Mutating a minibinder against a DUF4878 domain-containing protein

The binder covers a mixed surface on its target, a DUF4878 domain-containing protein from Bacteroidales. A helical stretch displays methionine, tryptophan and leucine, flanked by charged side chains, and beside it lies a largely hydrophobic pocket between helices and strands.

Target sequence: MKRFFYFSMMAIAMMMFACSTSSSTPSDALLEYVDLLKAGKYEQFVEGMAFKEGLTQEQIQEQKAMWTSLLQEKGAKEYEKLGGLKGIEITSEEISEDGNSAVIKFKQTFGDGTTKDGSQAMVKRDGKWLMDINK

Starting minibinder, 87 residues: SEEEAEIRAAKKAALKFLRALRAEIAGSNLSGAKGKRAASYVRQVDFLLDVLENSDPFSIVSVLLDDPEIFEKMGQKVEDLYLELVQ

Predicted starting complex, target first:
């Protein structure tokens, strides 16, 4: 009884947390993912990624673990070299005709004043905007 | 330009290392539990190769992925695990 209730409550909380990181626009979703990246919450950050279709659940979990490890290995040190990741400024949002994909252009800023322009594809899956890494 | 050439050379070196490592593990012909572990190591090397070769689509973290040294370092960790497996 106690284990099953605890497990069910944890599952509900995780679903609610995932919904709270969703946004109605792809730009808002990307900004929330960048906040996770800034905070070094890499496990949560990788949940915002759209993996290739056709992967098994085991393969998806392997991909998430590898991405998390790669970000942990380099993330904080590389951003620290630039004075930290301050965030991004959205410069354009182009949503597809069917409303299920988008391209977000942005300017990424760092604490030392450097900037990098970028473009991030987004895809909508199950009502949630994810970062499309498969182009 | 000298820095760009060093990055290109480092990327080539990382690709060469990862491809050789992949071939060694895939050709090991291990079976049972060791074979399953080796297959996992092949998939990990394939991940590193894919990201190193196709990093541009993930623009939001591109500053982290522009350093080929990280891919070689992670590949060396996989190599160490594989060498432990076959001892």
């Amino acid at each position: 009884m106690k284990r099953f209730f605890y497990f069910s409550m944890m599952a509900i909380a995780m679903m609610m947390f995932a919904c709270s990181t969703s946004s109605s626009t792809p730009s808002d979703a990307l900004l929330e993912y960048v906040d996770l990246l800034k905070a070094g919450k890499y496990e949560q950050f990788v949940e915002g990624m759209a993996f290739k279709e056709g992967l098994t659940q085991e393969q998806i979990q392997e991909q998430k673990a590898m991405w998390t490890s790669l970000l942990q290995e380099k993330g904080a040190k590389e951003y620290e070299k630039l004075g930290g990741l301050k965030g991004i400024e959205i410069t354009s949002e182009e949503i597809s005709e069917d409303g299920n994909s988008a391209v977000i252009k942005f300017k990424q800023t760092f604490g030392d004043g450097t900037t990098k322009d970028g473009s991030q594809a987004m895809v909508k899956r199950d009502g949630k905007w994810l970062m499309d890494i498969n182009k | 330009s000298e820095e760009e050439a060093e990055i290109r050379a480092a990327k080539k070196a990382a690709l060469k290392f990862l491809r050789a490592l992949r071939a060694e593990i895939a050709g090991s012909n291990l079976s049972g539990a060791k074979g399953k572990r080796a297959a996992s190591y092949v998939r990990q090397v394939d991940f590193l190769l894919d990201v190193l070769e196709n990093s541009d689509p993930f623009s939001i973290v591109s500053v982290l992925l522009d350093d080929p040294e990280i891919f070689e370092k992670m590949g060396q960790k996989v190599e160490d695990l594989y060498l432990e497996l076959v001892q």

The binder lays its second and fourth helices against the helical stretch, while the segment between them reaches into the pocket. Nothing here is measured; every structure and outcome is predicted. Each trial mutates the current lead, meaning the best design so far, and is compared with it. The starting design is the first lead.

Trial 1. L48H and V51A change the binder's second helix, where Leu48 touches the target's Met66 and Val51 its Trp67. The variant comes out behind in the prediction and is set aside. His48 only grazes target Met66 and Leu70, while Ala51 still reaches Trp67. A more polar residue and a smaller one probably cover this hydrophobic patch less well, though this trial cannot separate their effects.

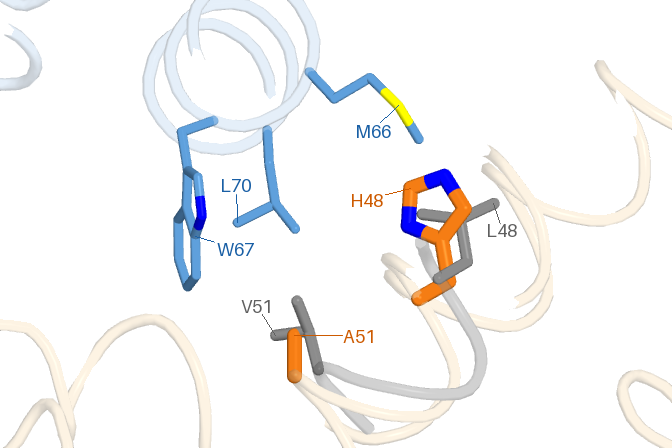
L48H and V51A, with old side chains in gray, new ones in orange, and target Met66, Trp67 and Leu70 in blue. Each close-up shows one of several predicted models, with close polar atoms joined by dashes; the text counts only contacts that most of the models share.

Trial 2. Q44M replaces a glutamine in the second helix that rests against target Met66. The prediction puts it about level with the current lead, so Gln44 stays. Met44 touches the same residue, and exchanging a polar amide for a flexible thioether apparently adds little.

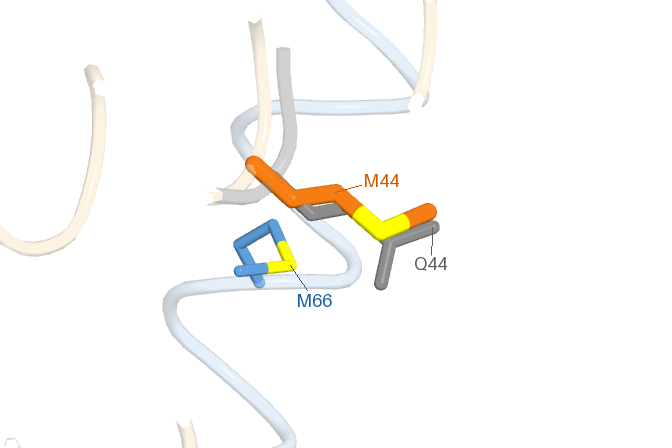
Q44M beside the target's Met66.

Trial 3. L64M alters a third-helix leucine touching target Gly75, Glu78 and Tyr79, and K77E reverses a fourth-helix charge paired with target Glu73. The result is roughly a tie, and neither is kept. Met64 contacts target Leu37, Tyr42, Leu71, Gly75 and Tyr79, while Glu77 sits near the like charge of Glu73. New packing may offset the lost salt bridge, or both changes may matter little.

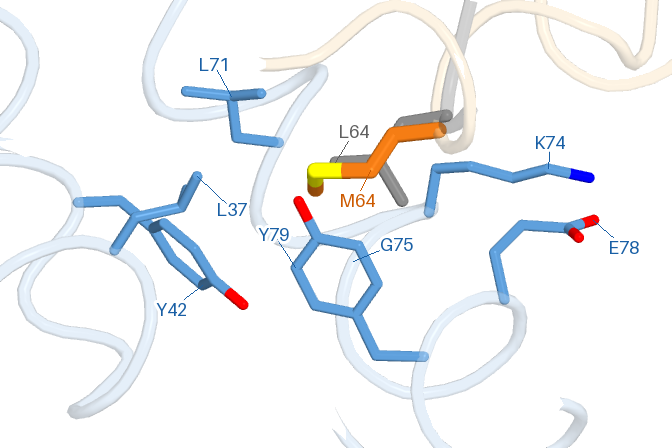
L64M among target Leu37, Tyr42, Leu71, Gly75, Glu78 and Tyr79.

Trial 4. F47I comes with P57L. The binder's Phe47, in the second helix, spans target Gln63, Met66, Trp67 and Leu70; its loop residue Pro57 touches target Ile133 and Lys135 and makes a backbone hydrogen bond to Gln120. This pair falls behind in the prediction and is dropped. Ile47 misses Leu70, and Leu57 keeps the hydrogen bond but loses Ile133. Reduced packing at either site could be responsible.

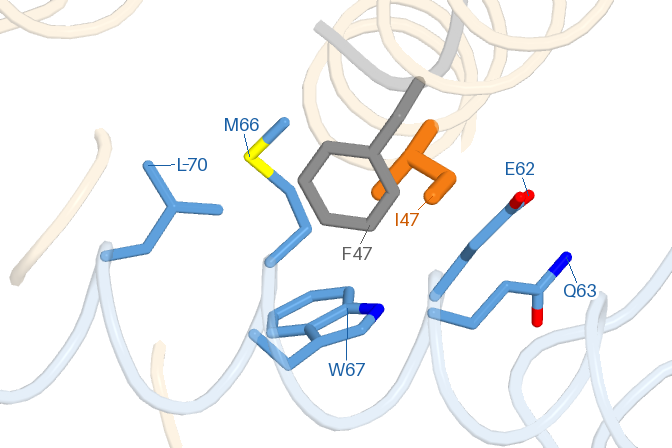
F47I facing target Gln63, Met66, Trp67 and Leu70.

Trial 5. V51A, now alone, trims the binder valine that meets target Trp67. It comes out behind the current lead, so Val51 remains. Ala51 has no consistent contact with the target, and binder Phe47 loses touch with target Leu70. Alanine seems too short for this site, which could also account for some of the loss in trial 1.

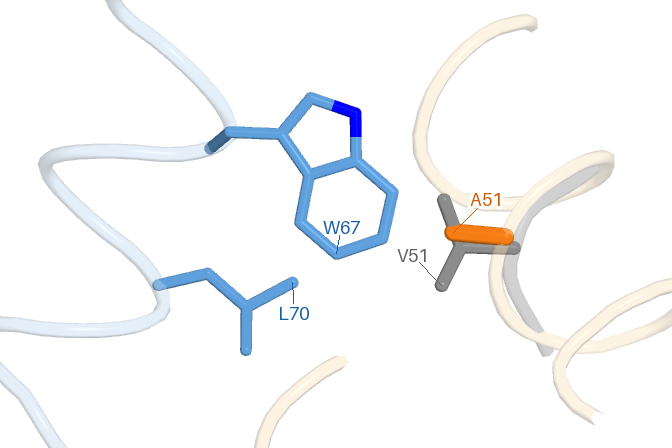
V51A near the target's Trp67 and Leu70.

Trial 6. F47A removes the ring lying across target Gln63, Met66, Trp67 and Leu70, and L48F enlarges the neighboring leucine on Met66. The prediction places the variant far behind, and the lead is unchanged. Both new residues touch only Met66. The binder shifts, and its Pro57 loses the hydrogen bond to target Gln120. The larger residue at 48, the smaller one at 47, or their combination may unsettle the helix's fit.

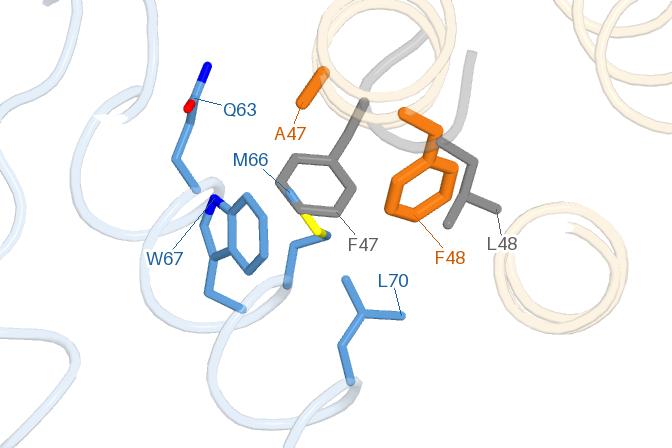
F47A and L48F with target Gln63, Met66, Trp67 and Leu70.

Trial 7. F47L changes the same phenylalanine, together with I60Y in the loop. Binder Ile60 sits among the target's pocket residues Leu30, Val34, Phe45, Ile88 and Phe106, its backbone hydrogen-bonded to Gln108 and Gln120. The variant comes out far behind and is discarded. Leu47 misses target Leu70, while Tyr60, in a shifted pose, touches Val34, Leu37 and Phe45 without those hydrogen bonds. Tyrosine may be too bulky for the original fit, though F47L could share the blame.

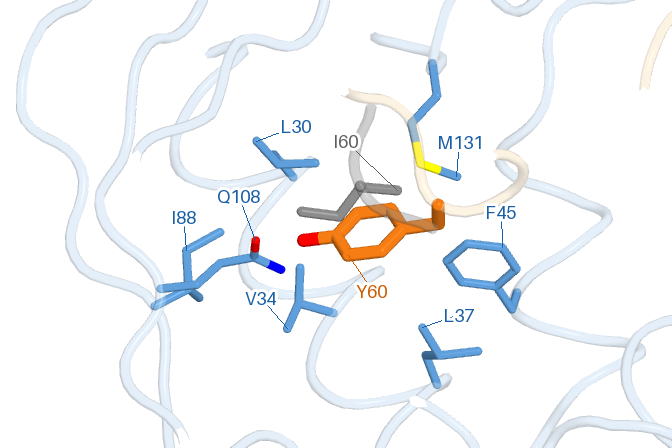
I60Y among target Leu30, Val34, Leu37, Phe45, Ile88 and Gln108.

Trial 8. F47M and I60K again replace the ring on the target's helical stretch and the isoleucine in its pocket. The current lead stays far ahead in the prediction. Met47 retains target Met66 and Trp67, but the binder moves, and Lys60 lies outside the pocket, merely brushing target residues such as Asp132, Ile133 and Lys135. The cost of burying a charge is a likely cause, although I60K is not tested alone.

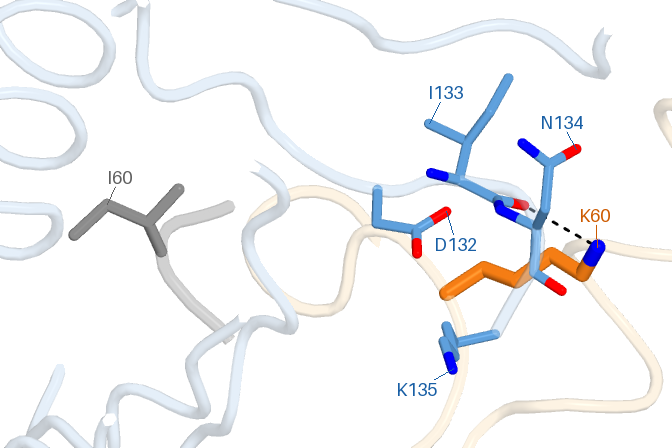
I60K near target Asp132, Ile133, Asn134 and Lys135, with the old binder laid onto the new pose.

Trial 9. F71W enlarges a fourth-helix ring that leans on target Leu70. Neither design comes out clearly ahead, and Phe71 is retained. Trp71 meets the same leucine; elsewhere, binder Glu69 gains a salt bridge to target Lys74 and binder Ile70 loses target Glu73. Either aromatic ring appears able to cover Leu70.

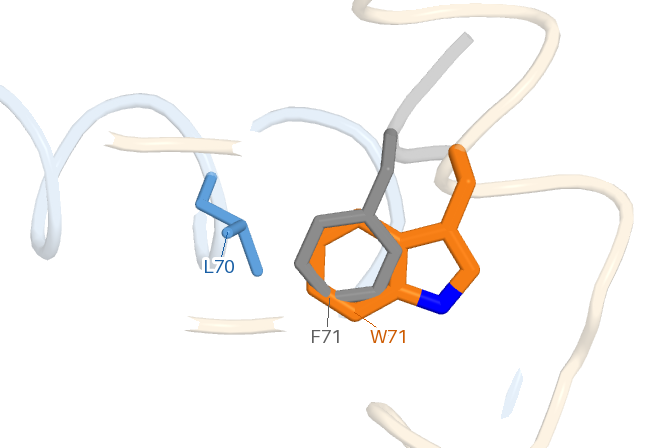
F71W next to the target's Leu70.

Trial 10. V51L lengthens the side chain on target Trp67, while K73P replaces a fourth-helix lysine salt-bridged to target Glu73. The variant runs about even in the prediction and is not carried forward. Leu51 keeps the Trp67 contact, whereas Pro73 loses the bridge and only skims target Lys74. Position 51 seems to accept a larger aliphatic residue, and the bridge looks dispensable in this combination.

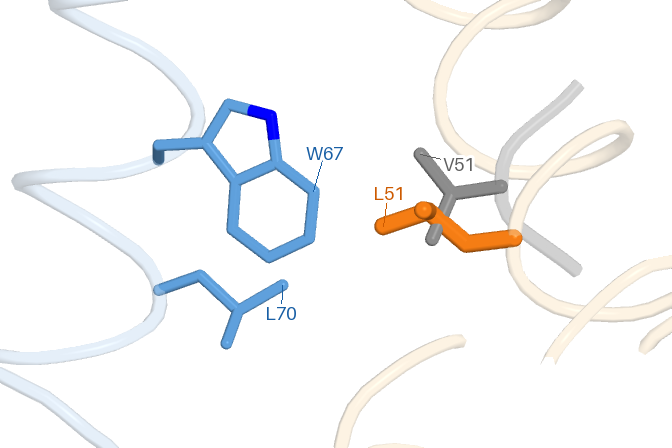
V51L alongside target Trp67 and Leu70.

Trial 11. R43A removes a second-helix arginine that lies against target Glu62 and forms a salt bridge with it. In the prediction the mutant lands behind, so Arg43 stays. Ala43 makes no lasting target contact. Binder Ser40 gains a hydrogen bond to Glu62, but this apparently cannot replace a long, positive side chain.

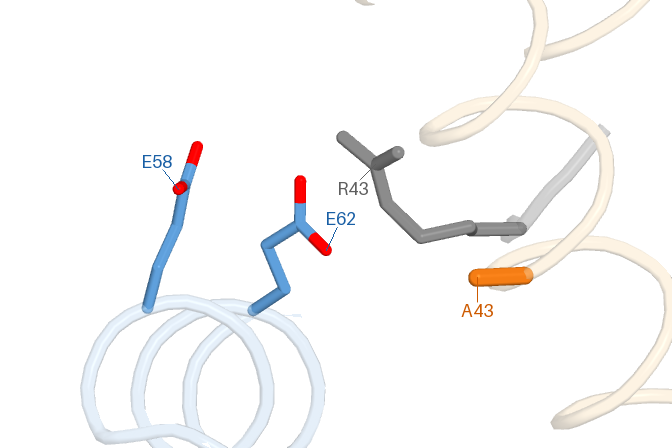
R43A opposite the target's Glu58 and Glu62.

Trial 12. S59N and I60E change adjacent loop residues. Binder Ser59 touches target Phe106 and hydrogen-bonds with Ser119 and Gln120, while Ile60 occupies the pocket. Together the mutations come out behind and are left out. The pose changes: Asn59 keeps Phe106 and bonds to target Gln108, and Glu60 touches only target Leu37. A carboxylate probably suits the hydrophobic pocket poorly, though the altered bonds at 59 may contribute.

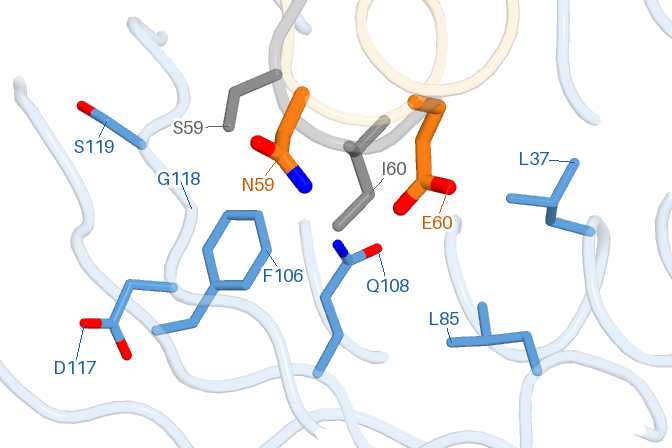
S59N and I60E with target Leu37, Phe106, Gln108 and Ser119.

Trial 13. P57W replaces the loop proline beside target Ile133 and Lys135, and S59T adds a methyl group to the serine bonded to target Ser119 and Gln120. The predicted standing hardly moves, and the lead remains. Trp57 keeps both neighbors and hydrogen-bonds to the Ile133 backbone, while Thr59 preserves the bond to Ser119. The loop's backbone bonds to Gln120 disappear, suggesting that other contacts can stand in for them.

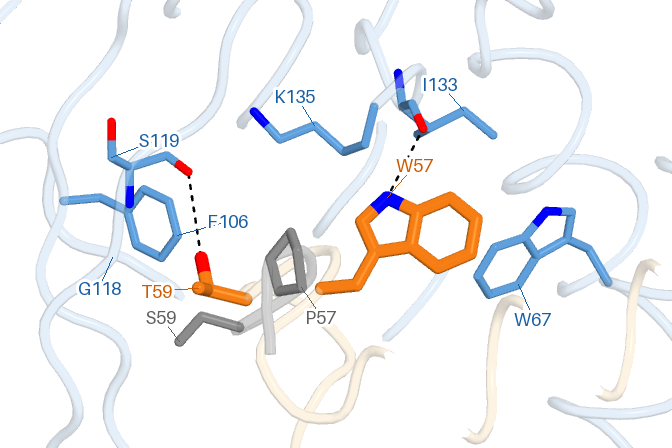
P57W and S59T near target Phe106, Ser119, Ile133 and Lys135, with the old binder overlaid on the new pose.

Trial 14. Q44L revisits the binder glutamine resting on target Met66. It comes out ahead in the prediction and becomes the current lead. Leu44 touches the same methionine, and binder Asp67 loses its salt bridge to target Lys74, so the contacts alone do not explain the gain. Since methionine at 44 makes little difference, leucine's branched, less flexible shape may matter as well as its hydrophobicity.

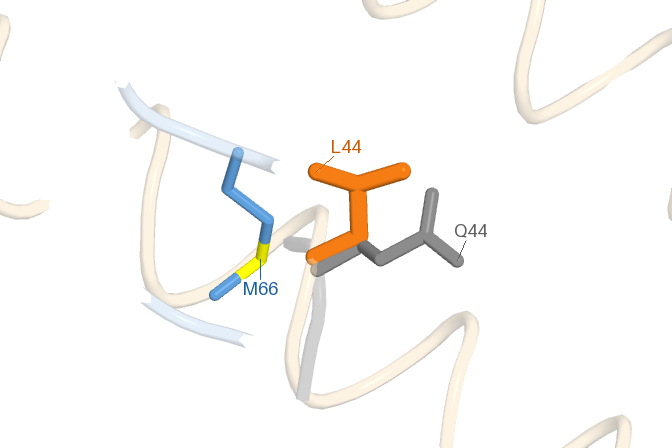
Q44L beside the target's Met66.

Trial 15. F71V, made on the lead carrying Leu44, shrinks the fourth-helix residue covering target Leu70. The variant finishes far behind in the prediction, and Phe71 is kept. Val71 scarcely reaches Leu70, with no other change in contacts. Given that tryptophan is tolerated, this position probably needs a large side chain to span the gap, and perhaps to support the binder's own fold.

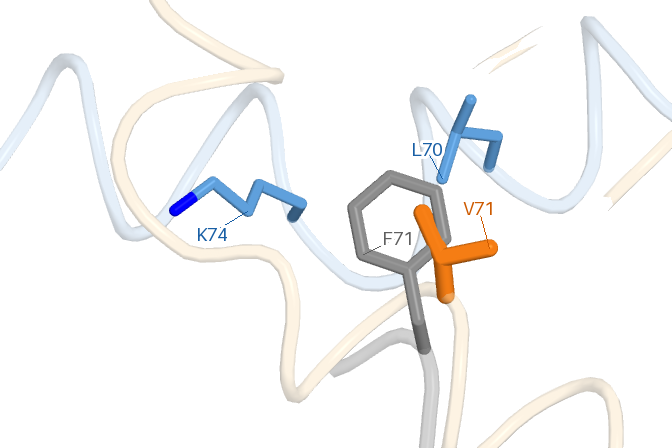
F71V near target Leu70 and Lys74.

Trial 16. F47A is paired with M74V. In the current lead, Phe47 touches target Met66, Trp67 and Leu70, and the fourth helix's Met74 touches target Ser69, Leu70 and Glu73. The prediction puts this pair ahead, and both join Q44L in the new lead. Ala47 retains Met66, and Val74 retains Ser69 and Leu70. Binder Ser40 now hydrogen-bonds to target Glu62, and binder Arg43 adds a salt bridge to target Glu58 and contact with Gln59. Smaller side chains may let the helices settle differently. However, F47A and the same new Arg43 contacts also occur in trial 6, which falls far behind, so the benefit seems to depend on context and cannot be assigned to either mutation alone.

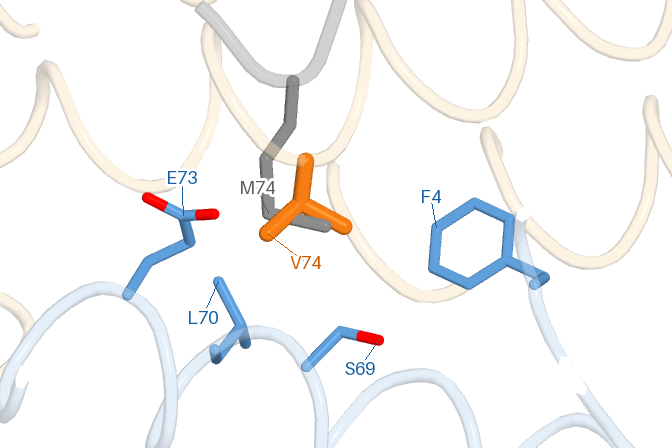
M74V with target Phe4, Ser69, Leu70 and Glu73.

Trial 17. R43S replaces the binder arginine that now bridges target Glu58 and Glu62 and touches Gln59. It comes out far behind the current lead and is not kept. Ser43 makes only a backbone hydrogen bond to target Gln63; the binder shifts, and its Ser40 loses the bond to Glu62. Together with R43A, this suggests that arginine anchors the second helix to the acidic patch.

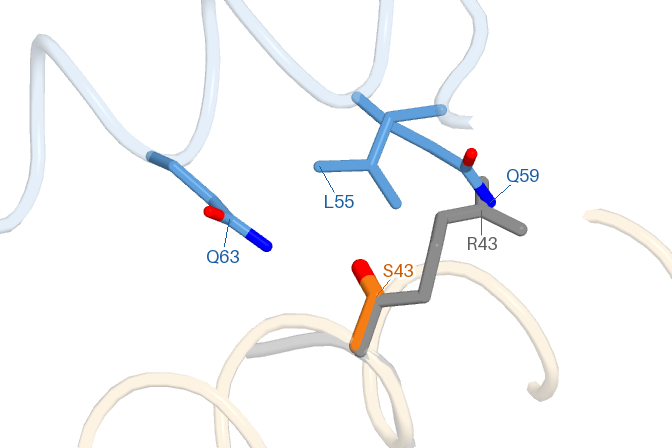
R43S near target Leu55, Gln59 and Gln63, with the old binder superimposed on the new pose.

The best design overall is that of trial 16, carrying Q44L, F47A and M74V. It comes out far ahead of the starting design in the prediction, and its interface is modelled with confidence.

Final sequence: SEEEAEIRAAKKAALKFLRALRAEIAGSNLSGAKGKRAASYVRLVDALLDVLENSDPFSIVSVLLDDPEIFEKVGQKVEDLYLELVQ

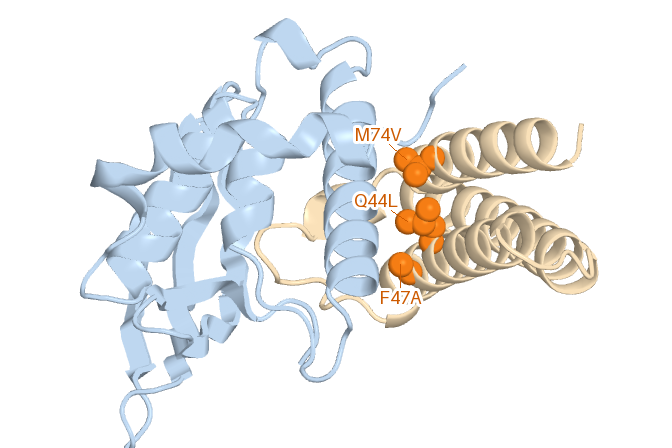
The final complex, with the target in pale blue, the binder in pale orange, and the side chains changed by Q44L, F47A and M74V as orange spheres.

Along the target's helical stretch, the predictions favor a long, positive side chain at binder position 43, where arginine pairs with target Glu58 and Glu62. They also favor hydrophobic cover for target Met66, Trp67 and Leu70: leucine at binder position 48, valine or possibly leucine at 51, and a large aromatic residue at 71. Leucine is preferred at 44, and with it the combination of alanine at 47 and valine at 74, so more bulk is not always an advantage.

In the pocket, the predictions favor keeping isoleucine at binder position 60, which finally touches target Val34, Phe106 and Gln108 and bonds through its backbone to Gln120. Binder Val61 and Leu64 extend the hydrophobic contact to target Trp67. Variants with tyrosine or a charge at 60 all fall behind, although each carries a second mutation. The salt bridges from binder positions 73 and 77 to target Glu73 appear less important. The changes most clearly disfavored for predicted binding are those that shorten the side chains at 43, 51 or 71 until they lose their hold on their target partners.